Binding a helix and its neighboring strands on RusA with a nanobody

A protein surface that mixes hydrocarbon with amides and charges poses a chemical problem: a binder must cover the nonpolar parts while compensating the polar groups for the water they lose. Our target, the crossover junction endodeoxyribonuclease RusA, presents such a surface across a helix and the nearby strands and loops.

Target sequence: MRIEFVLPYPPTVNTYWRRRGSTYFVSKAGERYRRDVALIVRQQRLKLNLSGRLAIKIIAEPPDKRRCDLDNILKAPLDALTHAGLLIDDEQFDEINIVRGQRVPGGAAGREDLQN

Starting nanobody sequence: EVQLVESGGGVVQPGGSLRLSCAASGFTFSDYIMYWYRQAAGIERELIASINTDGDTGYVDSVKGRFTISRDNSENTMYLQMNSLRAEDTGLYYCASIRVNYGDGPIPRYYYWGQGTLVTVSS

In silico complex, binder last:
Amino acid sequence: MRIEFVLPYPPTVNTYWRRRGSTYFVSKAGERYRRDVALIVRQQRLKLNLSGRLAIKIIAEPPDKRRCDLDNILKAPLDALTHAGLLIDDEQFDEINIVRGQRVPGGAAGREDLQN
Amino acid sequence: EVQLVESGGGVVQPGGSLRLSCAASGFTFSDYIMYWYRQAAGIERELIASINTDGDTGYVDSVKGRFTISRDNSENTMYLQMNSLRAEDTGLYYCASIRVNYGDGPIPRYYYWGQGTLVTVSS
């Protein structure tokens, strides 16, 4: 099974999570991203709770010329998709591919390919 | 060529109402999930409402009960009825379209954005 969809451009790890002492918690910006992704997943009827091994491809399409390391924007969409109920645990990914795409007004993180 | 054109923005007092439109062309409108986003100055765009191909709607908490999204597939147009407007609703409102594909075929492009329409809520 192959599923393709588009997410909002993700916040970076440092924006999505905040640190207080030795603990991390999801920031307000992170909670907003989670809610946006949950709405997208629900509206596309993707609350599937996939239980198998997964492979994912992400094309990151930044909204402007901002500098962003791809590994800094990888965790937010995986966390948000798990929280939204597309899959059970992001440990299910055996293969993760992320590439930098074109700049797009408003930004995007597109083309999730969920198959094994 | 794909176009999304928003209209209906303006200046309104708190408690007032506006109706936004998003006219679409260049794609099969009924096959796409449509979204409204808004952007206040200095803030990233935020998703506020969506309507899928079956007419099912979704809203973020800050607009639920005040805003109503709808679509007219025969006119290729999506609407946003905004009631009980507040100062924090001020911003540039964008429509967006996203195609859903469950097949193996190539998908060259599946999302589009409009240019935005300005809503100002002020006394």

Every structure and effect described here comes from computational prediction, and none is measured. Residues are numbered sequentially along each chain. Substitutions are always in the binder, whose variable loops are CDR1, CDR2 and CDR3. Each variant is compared with the parent sequence, the best design up to that point, and is carried forward only if it improves on it.

We begin with I107V in CDR3, where isoleucine rests against target E4 and makes a backbone hydrogen bond to target R111. The variant's predicted binding is on par with that of the parent sequence. Valine keeps the packing but loses the bond, while binder N52 gains contact with target Q43 and binder D56 forms a salt bridge with target R45. These changes may offset one another.

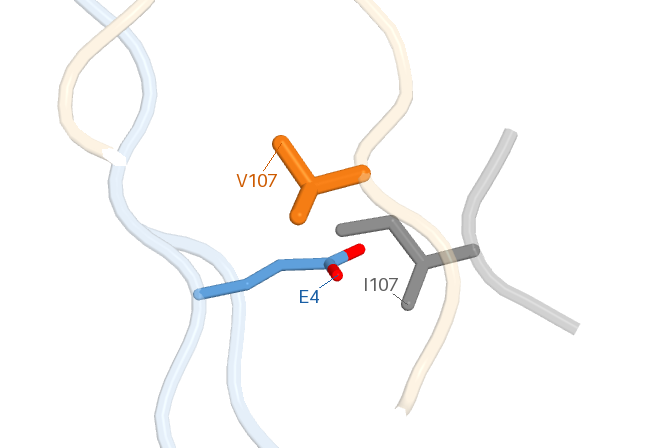
I107V beside target E4, with the old side chain gray, the new one orange and the target blue. Each close-up shows one of several predicted models, with close polar atoms joined by dashes; the text goes by what most predictions agree on, which may be fewer bonds.

N52F replaces a CDR2 asparagine that hydrogen-bonds to the backbone of target Q43. With it installed, the nanobody is predicted to be a far inferior binder. No reliable bound arrangement emerges, but a phenyl ring cannot supply that bond and may be too bulky here.

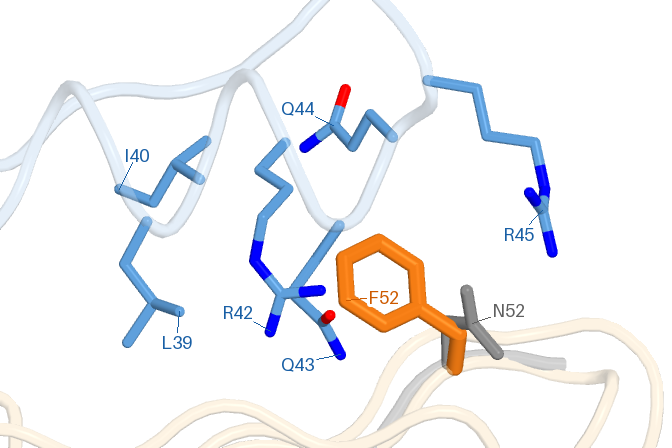
N52F laid onto the parent pose, near target R42, Q43, Q44 and R45.

N52S/Y102L changes the same asparagine along with a CDR3 tyrosine that bonds to the backbone of target Q44. The binder's modelled hold on the target loosens, and its placement becomes uncertain. Two hydrogen bonds to the target backbone are at risk, and either substitution could be responsible.

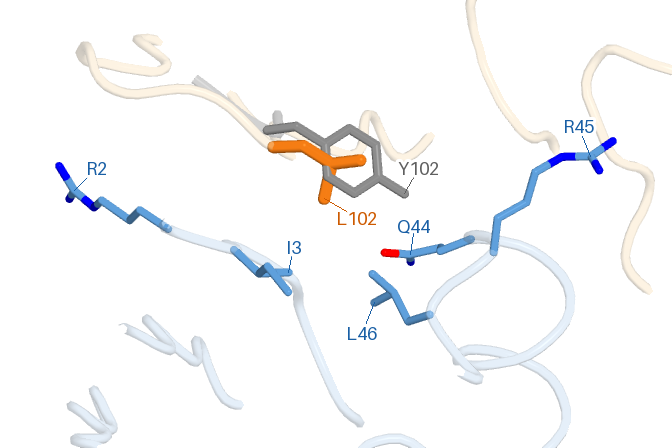
Y102L with target R2, I3, Q44, R45 and L46.

S50L alters a CDR2 serine that lies against target Q43 and hydrogen-bonds to it. The prediction classes this variant as strongly affinity-lowering. Its contacts cannot be assigned with confidence, though leucine lacks the hydroxyl and probably crowds the helix.

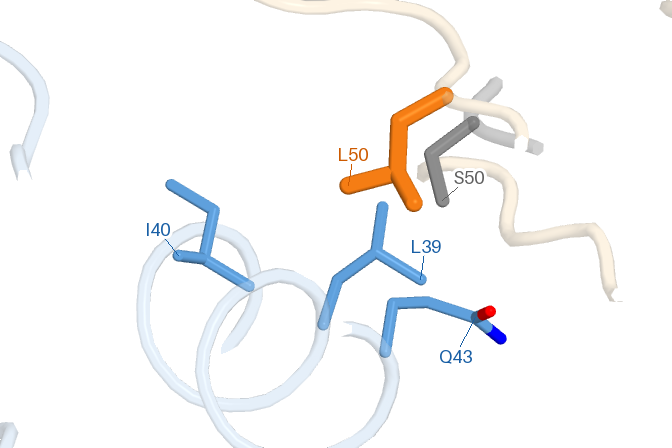
S50L beside target L39, I40 and Q43.

G103F/I107R replaces a CDR3 glycine that grazes target R2 and the isoleucine that contacts target E4 and R111. After these substitutions, the nanobody is expected to bind more loosely. Arginine might in principle pair with target E4, but there is no dependable structure to show this or to explain the loss.

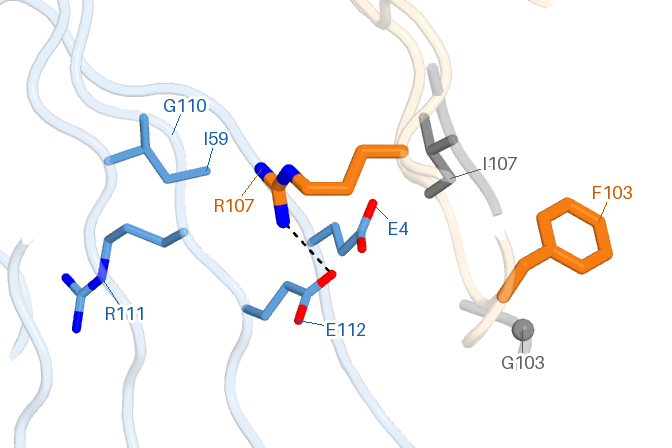
I107R and G103F, with target E4, I59, R111 and E112.

Y59N/V100A shrinks a CDR2 tyrosine in glancing contact with target L39 and a CDR3 valine that leans on target Q44. Under this pair, the computed interface becomes much weaker, with no well-defined geometry. Lost nonpolar contact is a plausible cause, although we cannot apportion it between the positions.

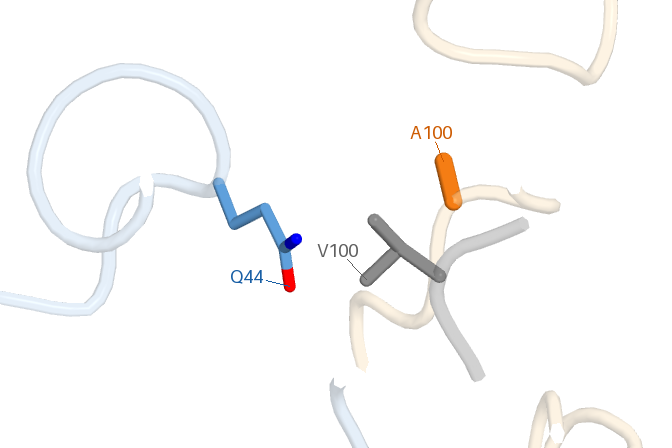
V100A superimposed on the parent pose, beside target Q44.

I98Y/Y102D changes the CDR3 isoleucine lying against target V6 and the tyrosine bonded to the backbone of target Q44. Predicted binding is weaker than that of the parent sequence. The pose is uncertain, so crowding at position 98 and a lost bond at 102 remain only possibilities.

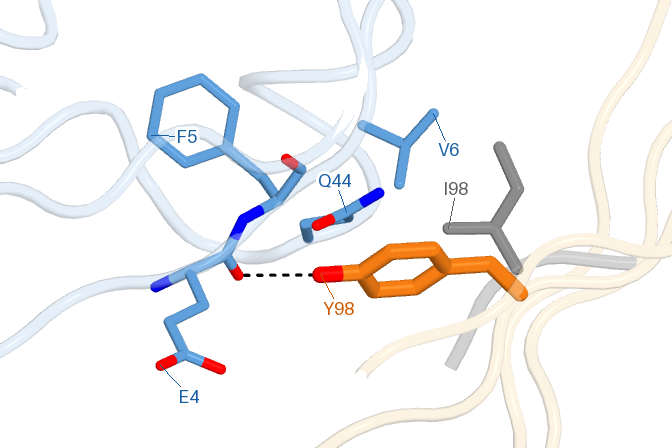
I98Y among target E4, F5, V6 and Q44.

N52M returns to the asparagine that bonds to the backbone of target Q43. With methionine installed, the design proves a far poorer binder in the prediction and cannot be placed reliably. A flexible side chain fares much as the rigid ring does, suggesting that this position needs a compact hydrogen-bonding group.

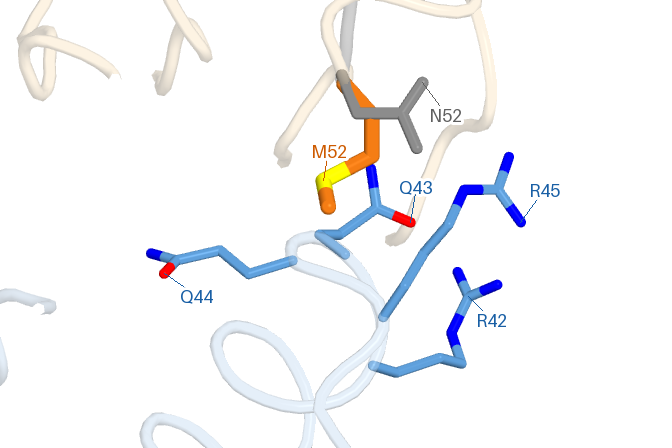
N52M overlaid on the parent pose, with target R42 through R45.

I98L/Y111F alters the isoleucine beside target V6 and a CDR3 tyrosine that nestles among target V6, E61, V104 and A108, hydrogen-bonding to E61. The predicted hold loosens greatly, leaving no trustworthy contacts to inspect. Phenylalanine has no hydroxyl to offer the glutamate, which is a plausible cause, but the different branching of leucine could also matter.

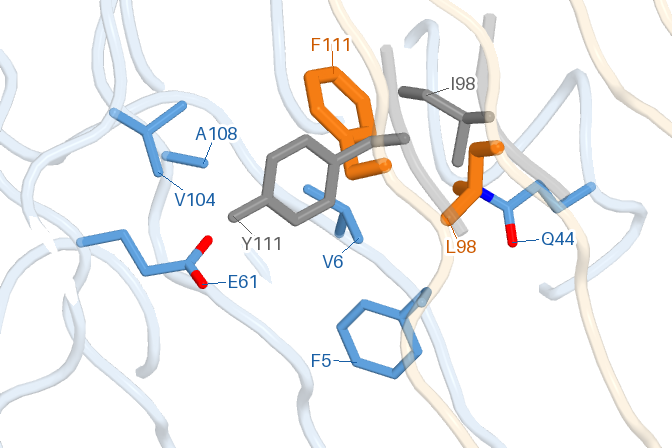
Y111F and I98L, with target V6, Q44, E61, V104 and A108.

S50M/Y102M replaces the serine bonded to target Q43 and the tyrosine bonded to the backbone of target Q44. This variant is computed to be sharply affinity-lowering, and its bound position is unresolved. The result resembles that of S50L and fits a shortage of room at position 50, though Y102M may contribute.

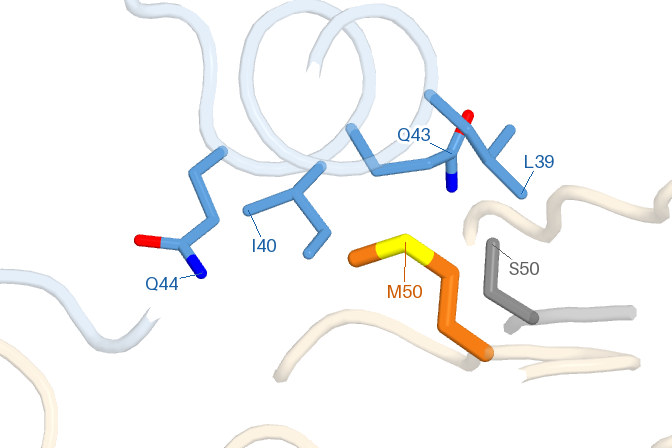
S50M near target L39, I40, Q43 and Q44.

N101A/P108D changes two CDR3 residues, an asparagine that skims target R2, I3 and E4 and a proline that just reaches target R111. After these substitutions, the nanobody is expected to bind about as before. Alanine keeps a faint contact with target E4, and aspartate has no consistent partner. Neither original side chain seems to bear much of the interface.

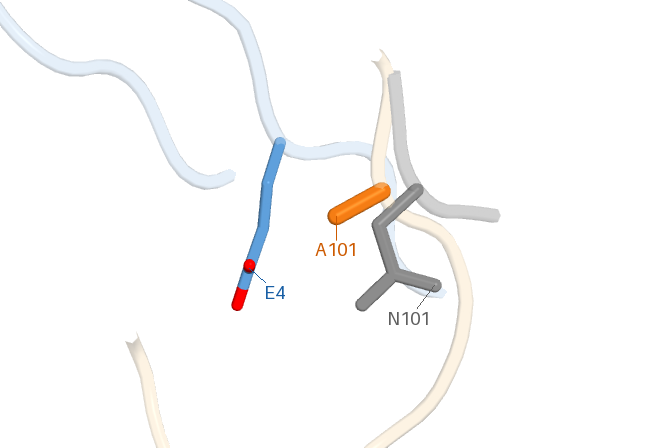
N101A beside target E4.

I33T replaces a CDR1 isoleucine that presses against target Q44. Under this substitution, the modelled interface becomes much stronger, and the variant is the new parent sequence. Threonine itself only brushes target Q43 and Q44. Elsewhere, binder S50 gains a backbone hydrogen bond to target Q43, and binder D54 and V100 settle against target R45 and L46, respectively, while binder Y111 loses its packing against target E61. A smaller, more polar residue probably suits the glutamines and lets the neighboring loops seat more closely.

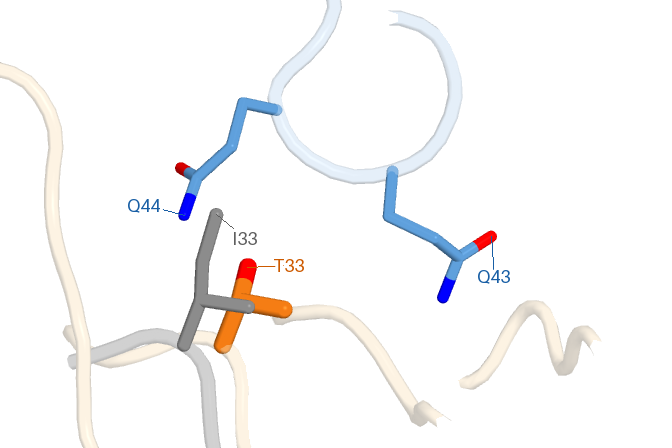
I33T next to target Q43 and Q44.

T33S/Y110F trims that threonine, which lightly contacts target Q43 and Q44, and a CDR3 tyrosine resting on target V6 and R111. Predicted binding is far weaker than that of the parent sequence. Serine hydrogen-bonds to target Q44, and phenylalanine covers target E4, F5, V6 and R111. However, the backbone bond from binder S50 to target Q43 disappears, as does the packing of binder E46 and D54 against target R32 and R45. These losses may outweigh the local gains, and we cannot tell which substitution causes them.

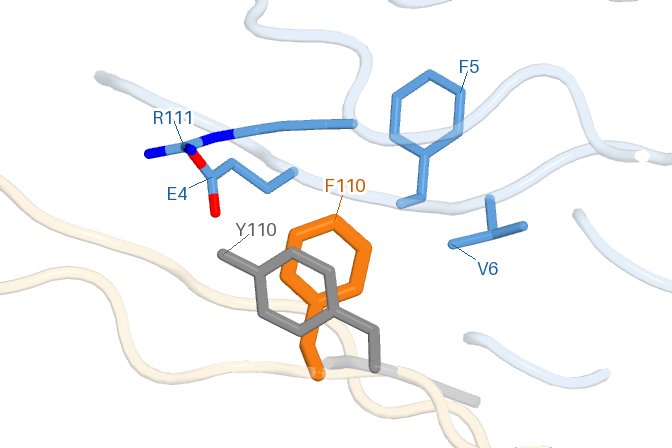
Y110F with target E4, F5, V6 and R111.

I98S/I107L changes two CDR3 isoleucines, the first against target V6 and the second now only grazing target R111. With both installed, the nanobody is predicted to be a superior binder, and they join I33T in the parent sequence. Serine hydrogen-bonds to target Q44, as binder T33 now does too, while leucine makes slight contact with target E4. Binder E46 loses its packing and salt bridge with target R32, and binder T57 its backbone bond to target R42. Better pairing of the target Q44 amide may explain the gain, although neither substitution is tested alone.

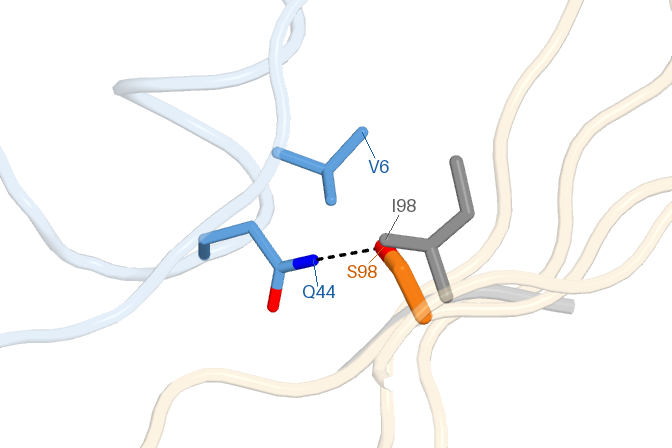
I98S with target V6 and Q44.

R99P/G105R replaces a CDR3 arginine that brushes target E4, F5 and Q44 and a glycine in the same loop with no lasting target contact. The computed hold loosens greatly. Proline only skims target Q44, and the new arginine finds no steady partner. Binder T33 loses its bond to target Q44, and binder V100 and Y110 lose their packing against target L46 and V6. Adding proline and removing glycine both restrict the backbone, so an altered loop shape is a reasonable inference.

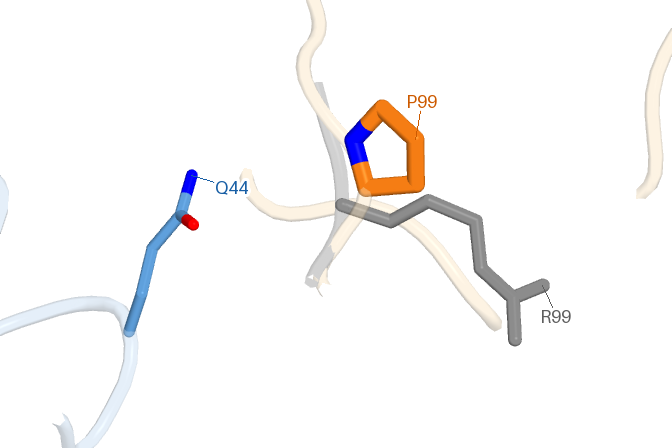
R99P near target Q44.

S50W/V100T changes the serine that now bonds to target Q43 through both side chain and backbone, and the valine lying against target Q44 and L46. The prediction marks the pair as strongly affinity-lowering and gives no credible bound structure. Tryptophan probably overfills position 50, as leucine and methionine appear to, though a hydroxyl beside target L46 could also be costly.

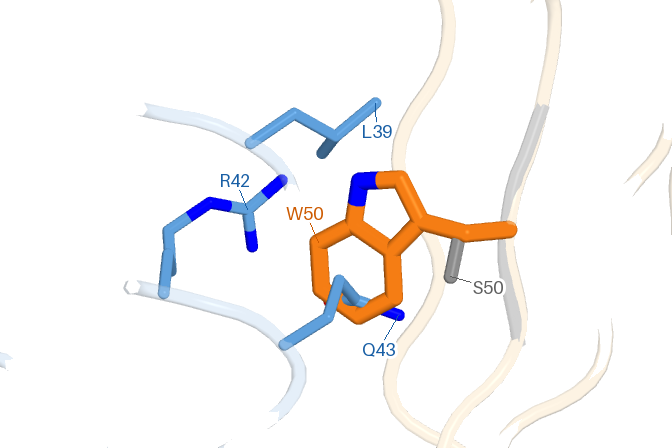
S50W placed on the parent pose, with target L39, R42 and Q43.

G103E replaces the CDR3 glycine whose backbone now hydrogen-bonds to that of target R2. After this substitution, the nanobody is expected to bind much as before, so the parent sequence stays. Glutamate makes only marginal contact with target R2, with neither the backbone bond nor a salt bridge, which suggests that this bond contributes little.

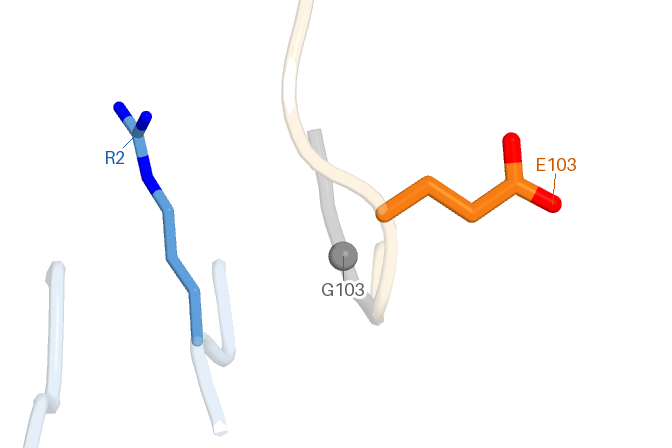
G103E beside target R2.

The best design overall is I33T/I98S/I107L, which has a confidently modelled interface and is predicted to bind far better than the starting nanobody.

Final nanobody sequence: EVQLVESGGGVVQPGGSLRLSCAASGFTFSDYTMYWYRQAAGIERELIASINTDGDTGYVDSVKGRFTISRDNSENTMYLQMNSLRAEDTGLYYCASSRVNYGDGPLPRYYYWGQGTLVTVSS

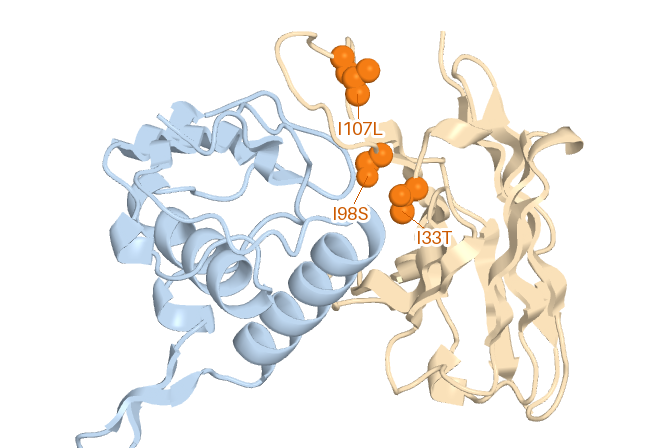
The final complex, with the target pale blue, the binder pale orange and the side chains of I33T, I98S and I107L as orange spheres.

The predictions favor a binder that meets target Q43 and Q44 with compact polar side chains. Binder S50 and N52 hydrogen-bond to the first glutamine, and binder T33, Y35 and S98 to the second, with V100 providing nonpolar cover. Around this center, binder D54 and D56 pair with target R45, binder L47 lies against the helix, and binder E44 pairs with target R66, although no variant probes those positions. On the strands, the favored design sets tyrosines 110 and 111 against target V6, with binder Y111 also bonding to target E61.

The predictions argue most clearly against large nonpolar residues at binder positions 50 and 52. Paired substitutions also counsel caution about changing V100 or Y102, removing the hydroxyls of Y110 or Y111, or stiffening CDR3. Binder positions 101, 103, 107 and 108 accept some changes, but what the models favor at the center is a close fit that gives the target's two glutamines hydrogen-bonding partners without crowding them.